Nanobody design against a Nif11 domain-containing protein

The target is a Nif11 domain-containing protein from Katanobacteria, possibly a single domain of it. The site combines hydrophobic and acidic helical surfaces with an adjoining loop.

Target sequence: MSDQNVQKLVTYITENSQYSLNQLESASLKAGYTAEEFNVAIEKIDKPSTESSALQNSDHETDTGLSKE

Starting nanobody: QVQLQESGGGLVQAGGSLRLSCAASGSTDRIIRMGWYRQAPGKQRELVAVIGYASTEYADSVKGRFTISRDNAKNTVYLQMDSLRPEDTAVYYCNARALYGTVLDYWGQGTQVTVSS

All structures and binding changes here come from computation, not experiment. Each variant carries replacements in the binder and is compared with the template, the best design so far, which is initially the starting nanobody.

1. S55T and R97F replace a CDR2 serine that hydrogen-bonds to target E43 and a CDR3 arginine that forms a salt bridge with target D46. The variant comes out behind in the prediction. Its placement is uncertain, but losing the positive charge beside D46 is a plausible cost.

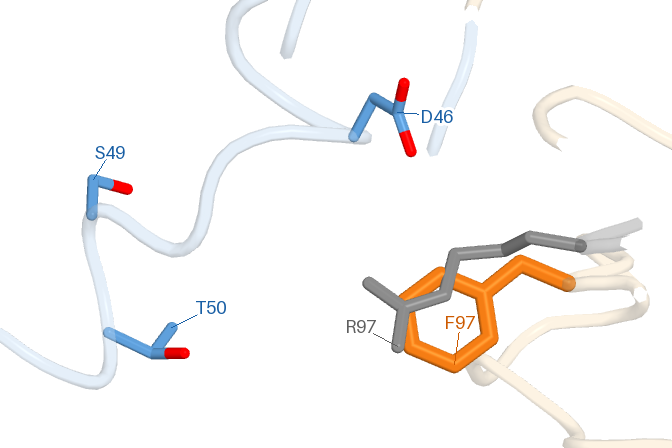
R97F near target D46, with the old side chain gray, the new one orange and target residues blue. These views use one predicted model apiece and draw its polar contacts as dashes; some don't hold up in repeat predictions, and the text doesn't count them.

2. I32S in CDR1 and Y53N in CDR2 put small polar groups where I32 rests on target I42 and D46, and Y53 on target F38 and I42. The pair is predicted to be about neutral, and the template stays. No reliable pose emerges to explain why losing this bulk is tolerated.

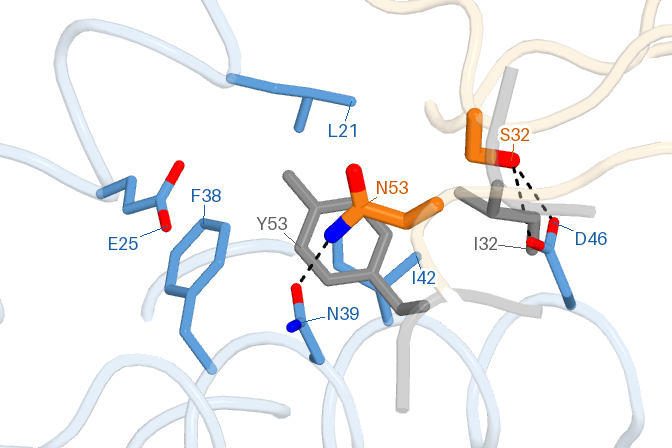
Y53N and I32S near target F38, I42 and D46.

3. R97S and G101I alter CDR3, where R97 pairs with target D46 and G101 grazes target S17. The predicted effect is negative. The binder cannot be placed with confidence, though a second setback on removing R97 suggests that its salt bridge matters.

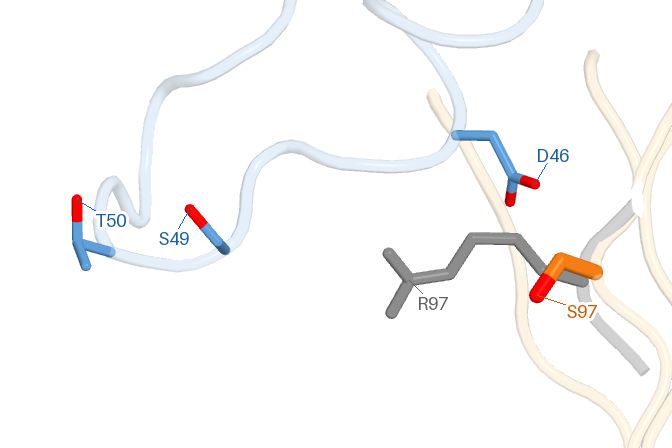
R97S near target D46, S49 and T50.

4. Y53W enlarges the CDR2 ring lying against target F38 and I42, while T56I changes a residue with no stable contact. This variant comes out far ahead in the prediction and becomes the template. W53 packs against target L21, F38, N39 and I42 and hydrogen-bonds to N39. Since I56 also makes no stable contact, the indole's broad face and NH donor offer the likelier explanation, although neither replacement is tested alone.

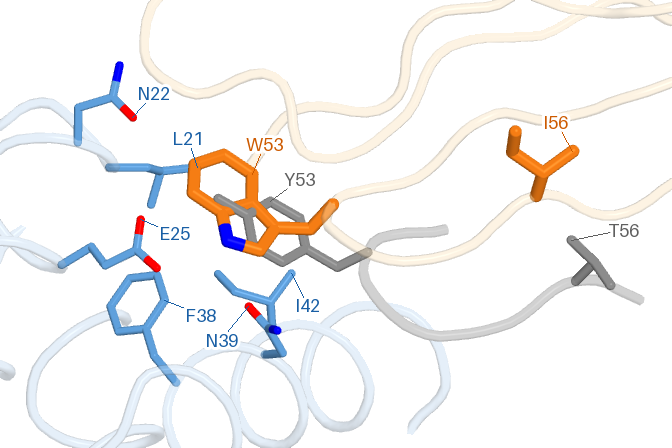
Y53W and T56I with target L21, F38, N39 and I42.

5. D29R, R30Q and R97K come together. In CDR1, D29 lies against target S20 and shares a backbone hydrogen bond with L21, while R30 bonds to the backbone of target I13, N16 and Y19 and rests on S17 and L21. R97 engages both side chain and backbone of target D46. The result is a much poorer predicted binder. R29 adds contacts with the target loop, but Q30 bonds to S17 and Y19 only, and K97 keeps the salt bridge without the backbone bond. Arginine's branched set of donors may matter at both 30 and 97.

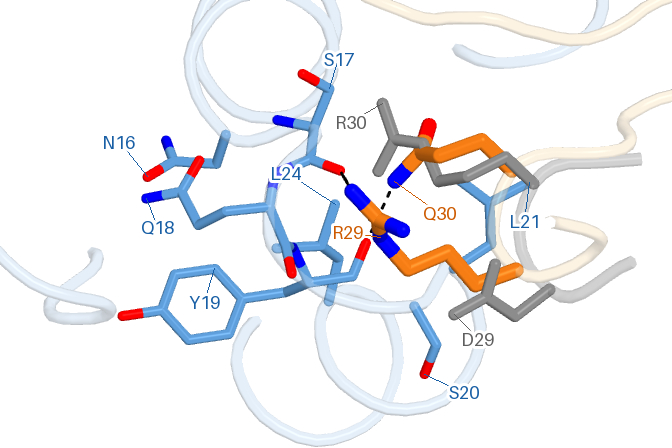
R30Q and D29R beside target S17, Q18, Y19, S20 and L21.

6. R30T shortens the arginine that holds the target's loop backbone, and V103I enlarges a CDR3 residue just touching target I45. The pair is predicted to be very harmful. T30 only brushes target L21, I103 gains nothing, and binder D29 loses its backbone bond. New packing elsewhere apparently cannot make up for the lost hydrogen bonds.

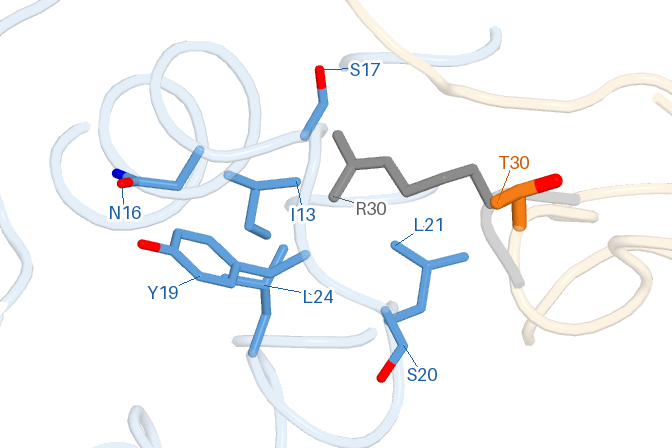
R30T near target I13, N16, Y19 and L21.

7. I31L changes a CDR1 residue that grazes target L21, and W53V removes the ring covering target L21, F38, N39 and I42. The variant falls far behind in the prediction. There is no dependable pose, but valine is probably too small to span that patch.

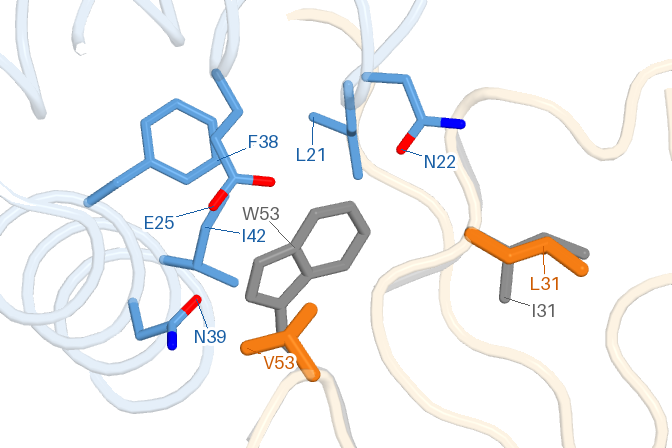
W53V and I31L with target L21, F38, N39 and I42.

8. E57I replaces a CDR2 residue now in marginal contact with target K47, and L99P a CDR3 residue packed against target I45. The predicted effect is strongly negative. I57 has no lasting contact and P99 still meets I45, so the contacts explain little. Proline may distort CDR3.

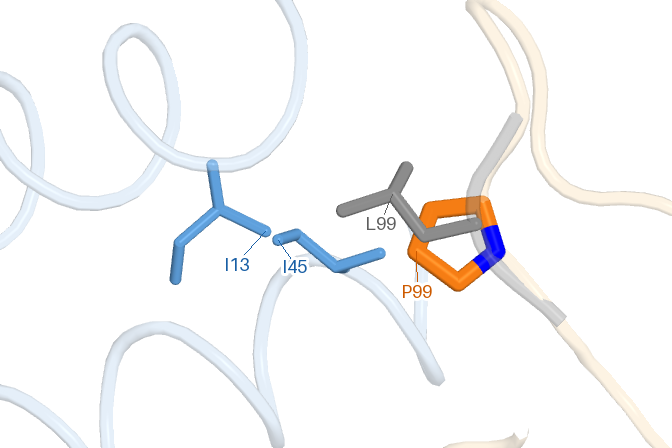
L99P near target I13 and I45, with the old binder laid onto the new pose.

9. I31F, R33M and A54Y affect, respectively, a light touch on target L21, a CDR1 salt bridge to target D46 and CDR2 packing against target N39. The combination is a poorer predicted binder. Y54 reaches target I42, E43, D46 and K47 and hydrogen-bonds to D46, but F31 gains nothing and M33 hardly meets D46. Losing the polar partner at 33 may outweigh the added packing.

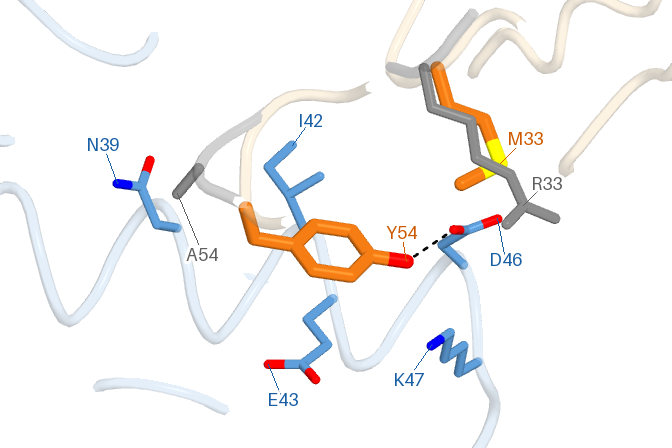
A54Y and R33M near target I42, E43, D46 and K47.

10. I31L and L99R replace residues that skim target L21 and rest on target I45, respectively. In the prediction, this variant comes out far behind. Its pose is unresolved, but a charged side chain would plausibly suit the hydrophobic surface around I45 poorly.

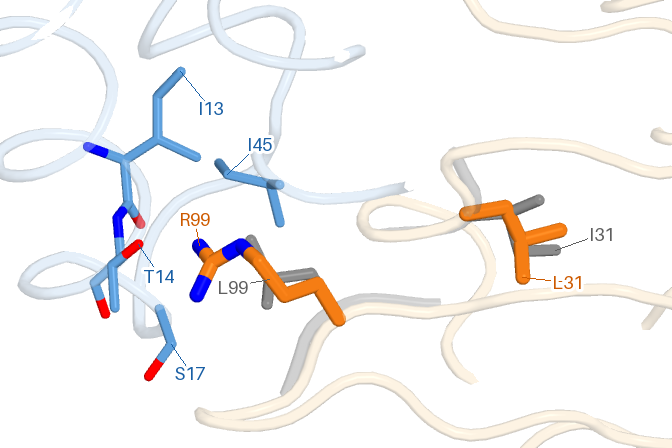
L99R and I31L with target I13 and I45, the variant laid onto the earlier design's pose.

11. R30K, A54S and G101P change the arginine bonded to the target loop, the alanine against target N39 and the glycine skirting target T14 and S17. Together they are predicted to be harmful. S54 and P101 keep similar contacts, while K30 bonds to the backbone of target S17 and Y19 but loses I13 and N16. Positive charge alone seems insufficient at 30.

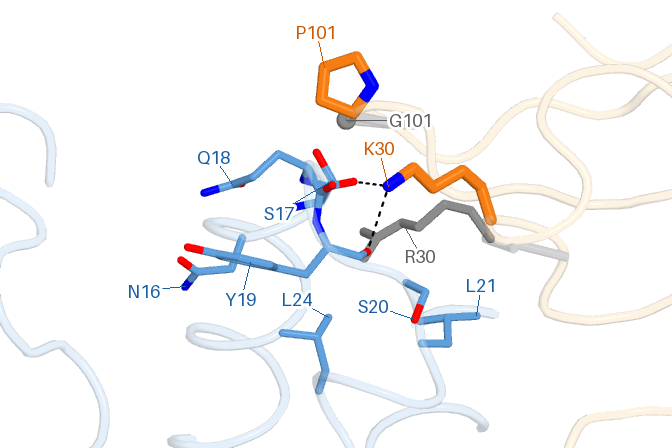
R30K and G101P near target N16, S17 and Y19.

12. D29L and L99M replace the binder residues against target S20 and L21 and against target I45, respectively. The predicted effect is large and negative. Without a trustworthy pose, the contacts offer no explanation.

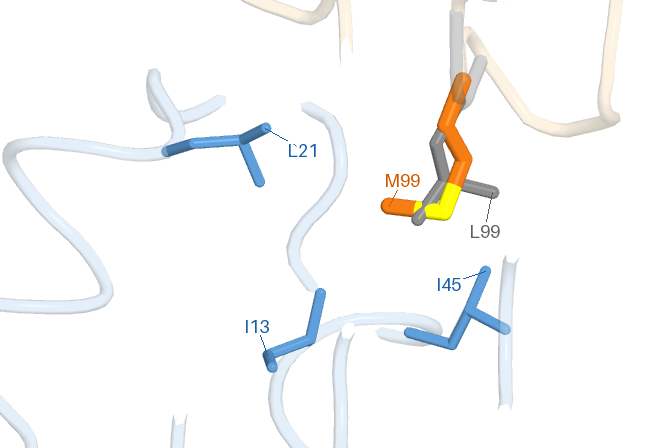
L99M near target I13, L21 and I45.

13. D29H, I31N and W53P all change residues that meet target L21, with W53 also covering F38, N39 and I42. The variant is a far poorer predicted binder. Its placement is unclear, but proline can supply neither the indole's surface nor its hydrogen bond, which likely contributes.

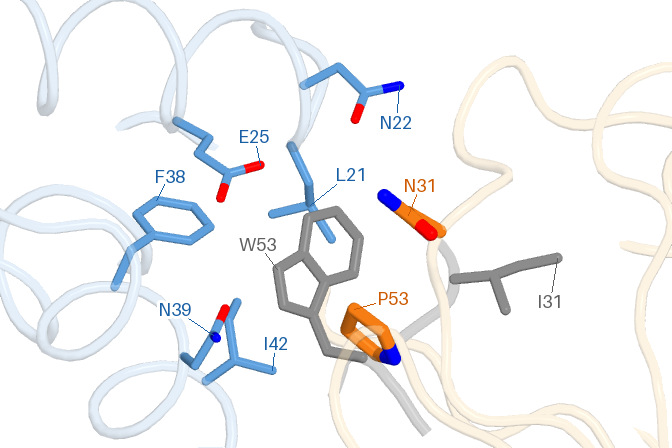
W53P and I31N with target L21, F38, N39 and I42, the variant laid onto the earlier design's pose.

14. G52R adds a side chain at a CDR2 position with no stable contact, and L99V trims the residue on target I45. The pair is predicted to be helpful and is carried into the template. R52 forms a salt bridge with target D46 and packs against K47 despite their like charges. V99 keeps the I45 contact, and binder G101 gains a backbone hydrogen bond with target T14. Either the extra charge pairing or a better-seated CDR3 could account for the gain.

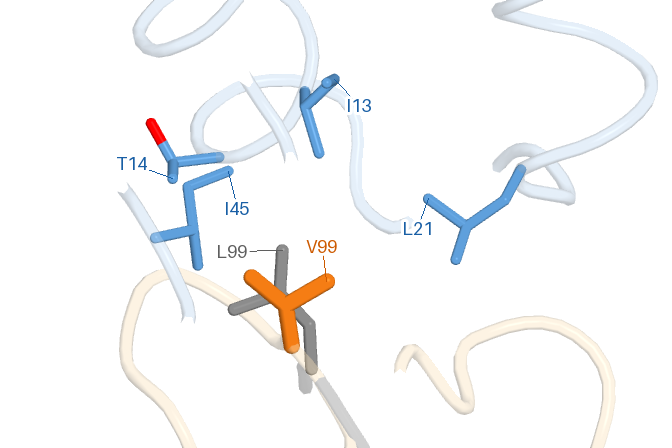
L99V near target I13, T14, L21 and I45.

15. D29G, R33H and G101S replace the aspartate on target S20 and L21, an arginine paired with target D46 and the glycine bonded to target T14. The variant comes out ahead in the prediction and is the new template. G29 keeps the backbone bond to L21, H33 packs against and hydrogen-bonds to D46, and S101 merely brushes T14. Binder V99 gains packing against target I13. With R52 and R97 already at D46, a hydrogen bond may suffice at 33, though the individual effects cannot be separated.

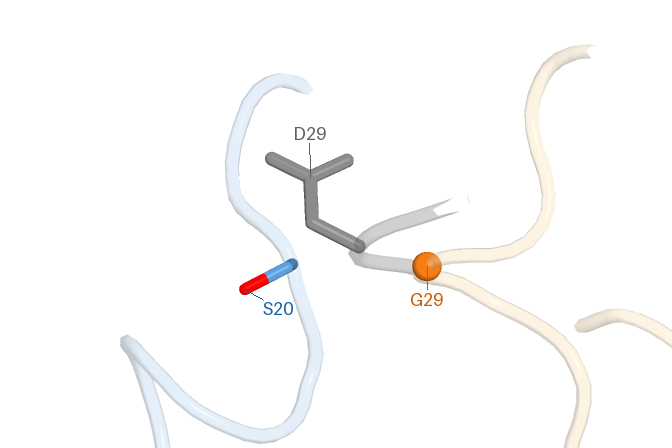
D29G beside target S20.

16. R30N shortens the arginine bonded to target I13, N16 and Y19, and V99F enlarges the valine among target I13, L21 and I45. These replacements are predicted to be very harmful. The pose shifts: N30 keeps only the bond to Y19, F99 trades L21 for T14, and binder Y100 leaves target S17, although binder S55 gains a bond to target E43. A looser hold on the loop and crowding at 99 may both contribute.

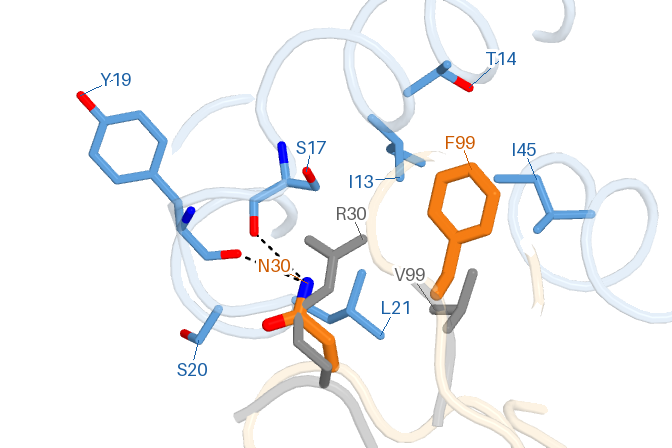
R30N and V99F near target I13, T14, Y19, L21 and I45.

17. R30N, W53L and T102G change the arginine on the target loop, the tryptophan over target F38 and I42, and a CDR3 residue without stable contact. The predicted effect is strongly negative. No pose is reliable, but giving up both R30 and W53 is the probable cause.

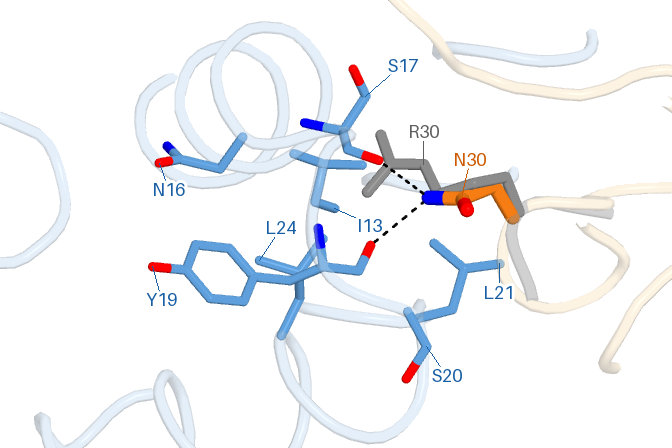
R30N near target I13, N16, S17 and Y19.

The best design is variant 15, which carries D29G, R33H, G52R, Y53W, T56I, L99V and G101S. It is a far better predicted binder than the start, and its interface is modelled with confidence.

Final sequence: QVQLQESGGGLVQAGGSLRLSCAASGSTGRIIHMGWYRQAPGKQRELVAVIRWASIEYADSVKGRFTISRDNAKNTVYLQMDSLRPEDTAVYYCNARAVYSTVLDYWGQGTQVTVSS

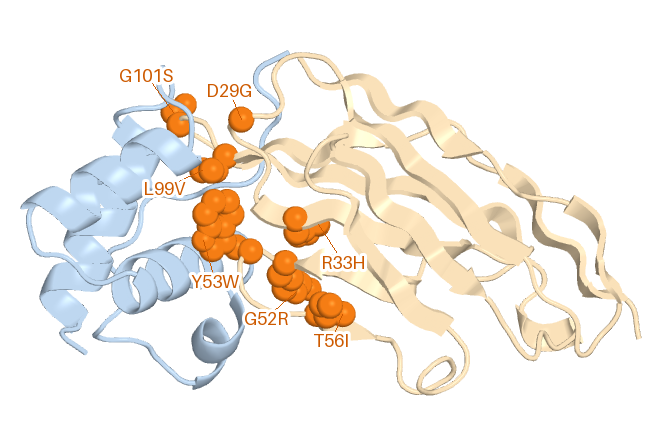
The final complex, with the target pale blue, the binder pale orange and side chains that differ from the start as orange spheres.

The predictions favor a binder that holds the target's loop, hydrophobic patch and D46 together. Arginine at 30 donates hydrogen bonds to the backbone of target I13, N16 and Y19. Tryptophan at 53 covers target L21, F38 and I42 and bonds to N39. Arginines at 52 and 97, with a polar partner such as histidine at 33, surround target D46. Modest hydrophobic side chains, I32 and V99, fill in around target I13, I42 and I45, while position 29 can bond through its backbone alone.

The predictions disfavor variants that replace R30 or R97, even with lysine, shrink W53, or put proline, a charge or more bulk at 99. Because every variant combines replacements, these preferences for single positions remain inferences.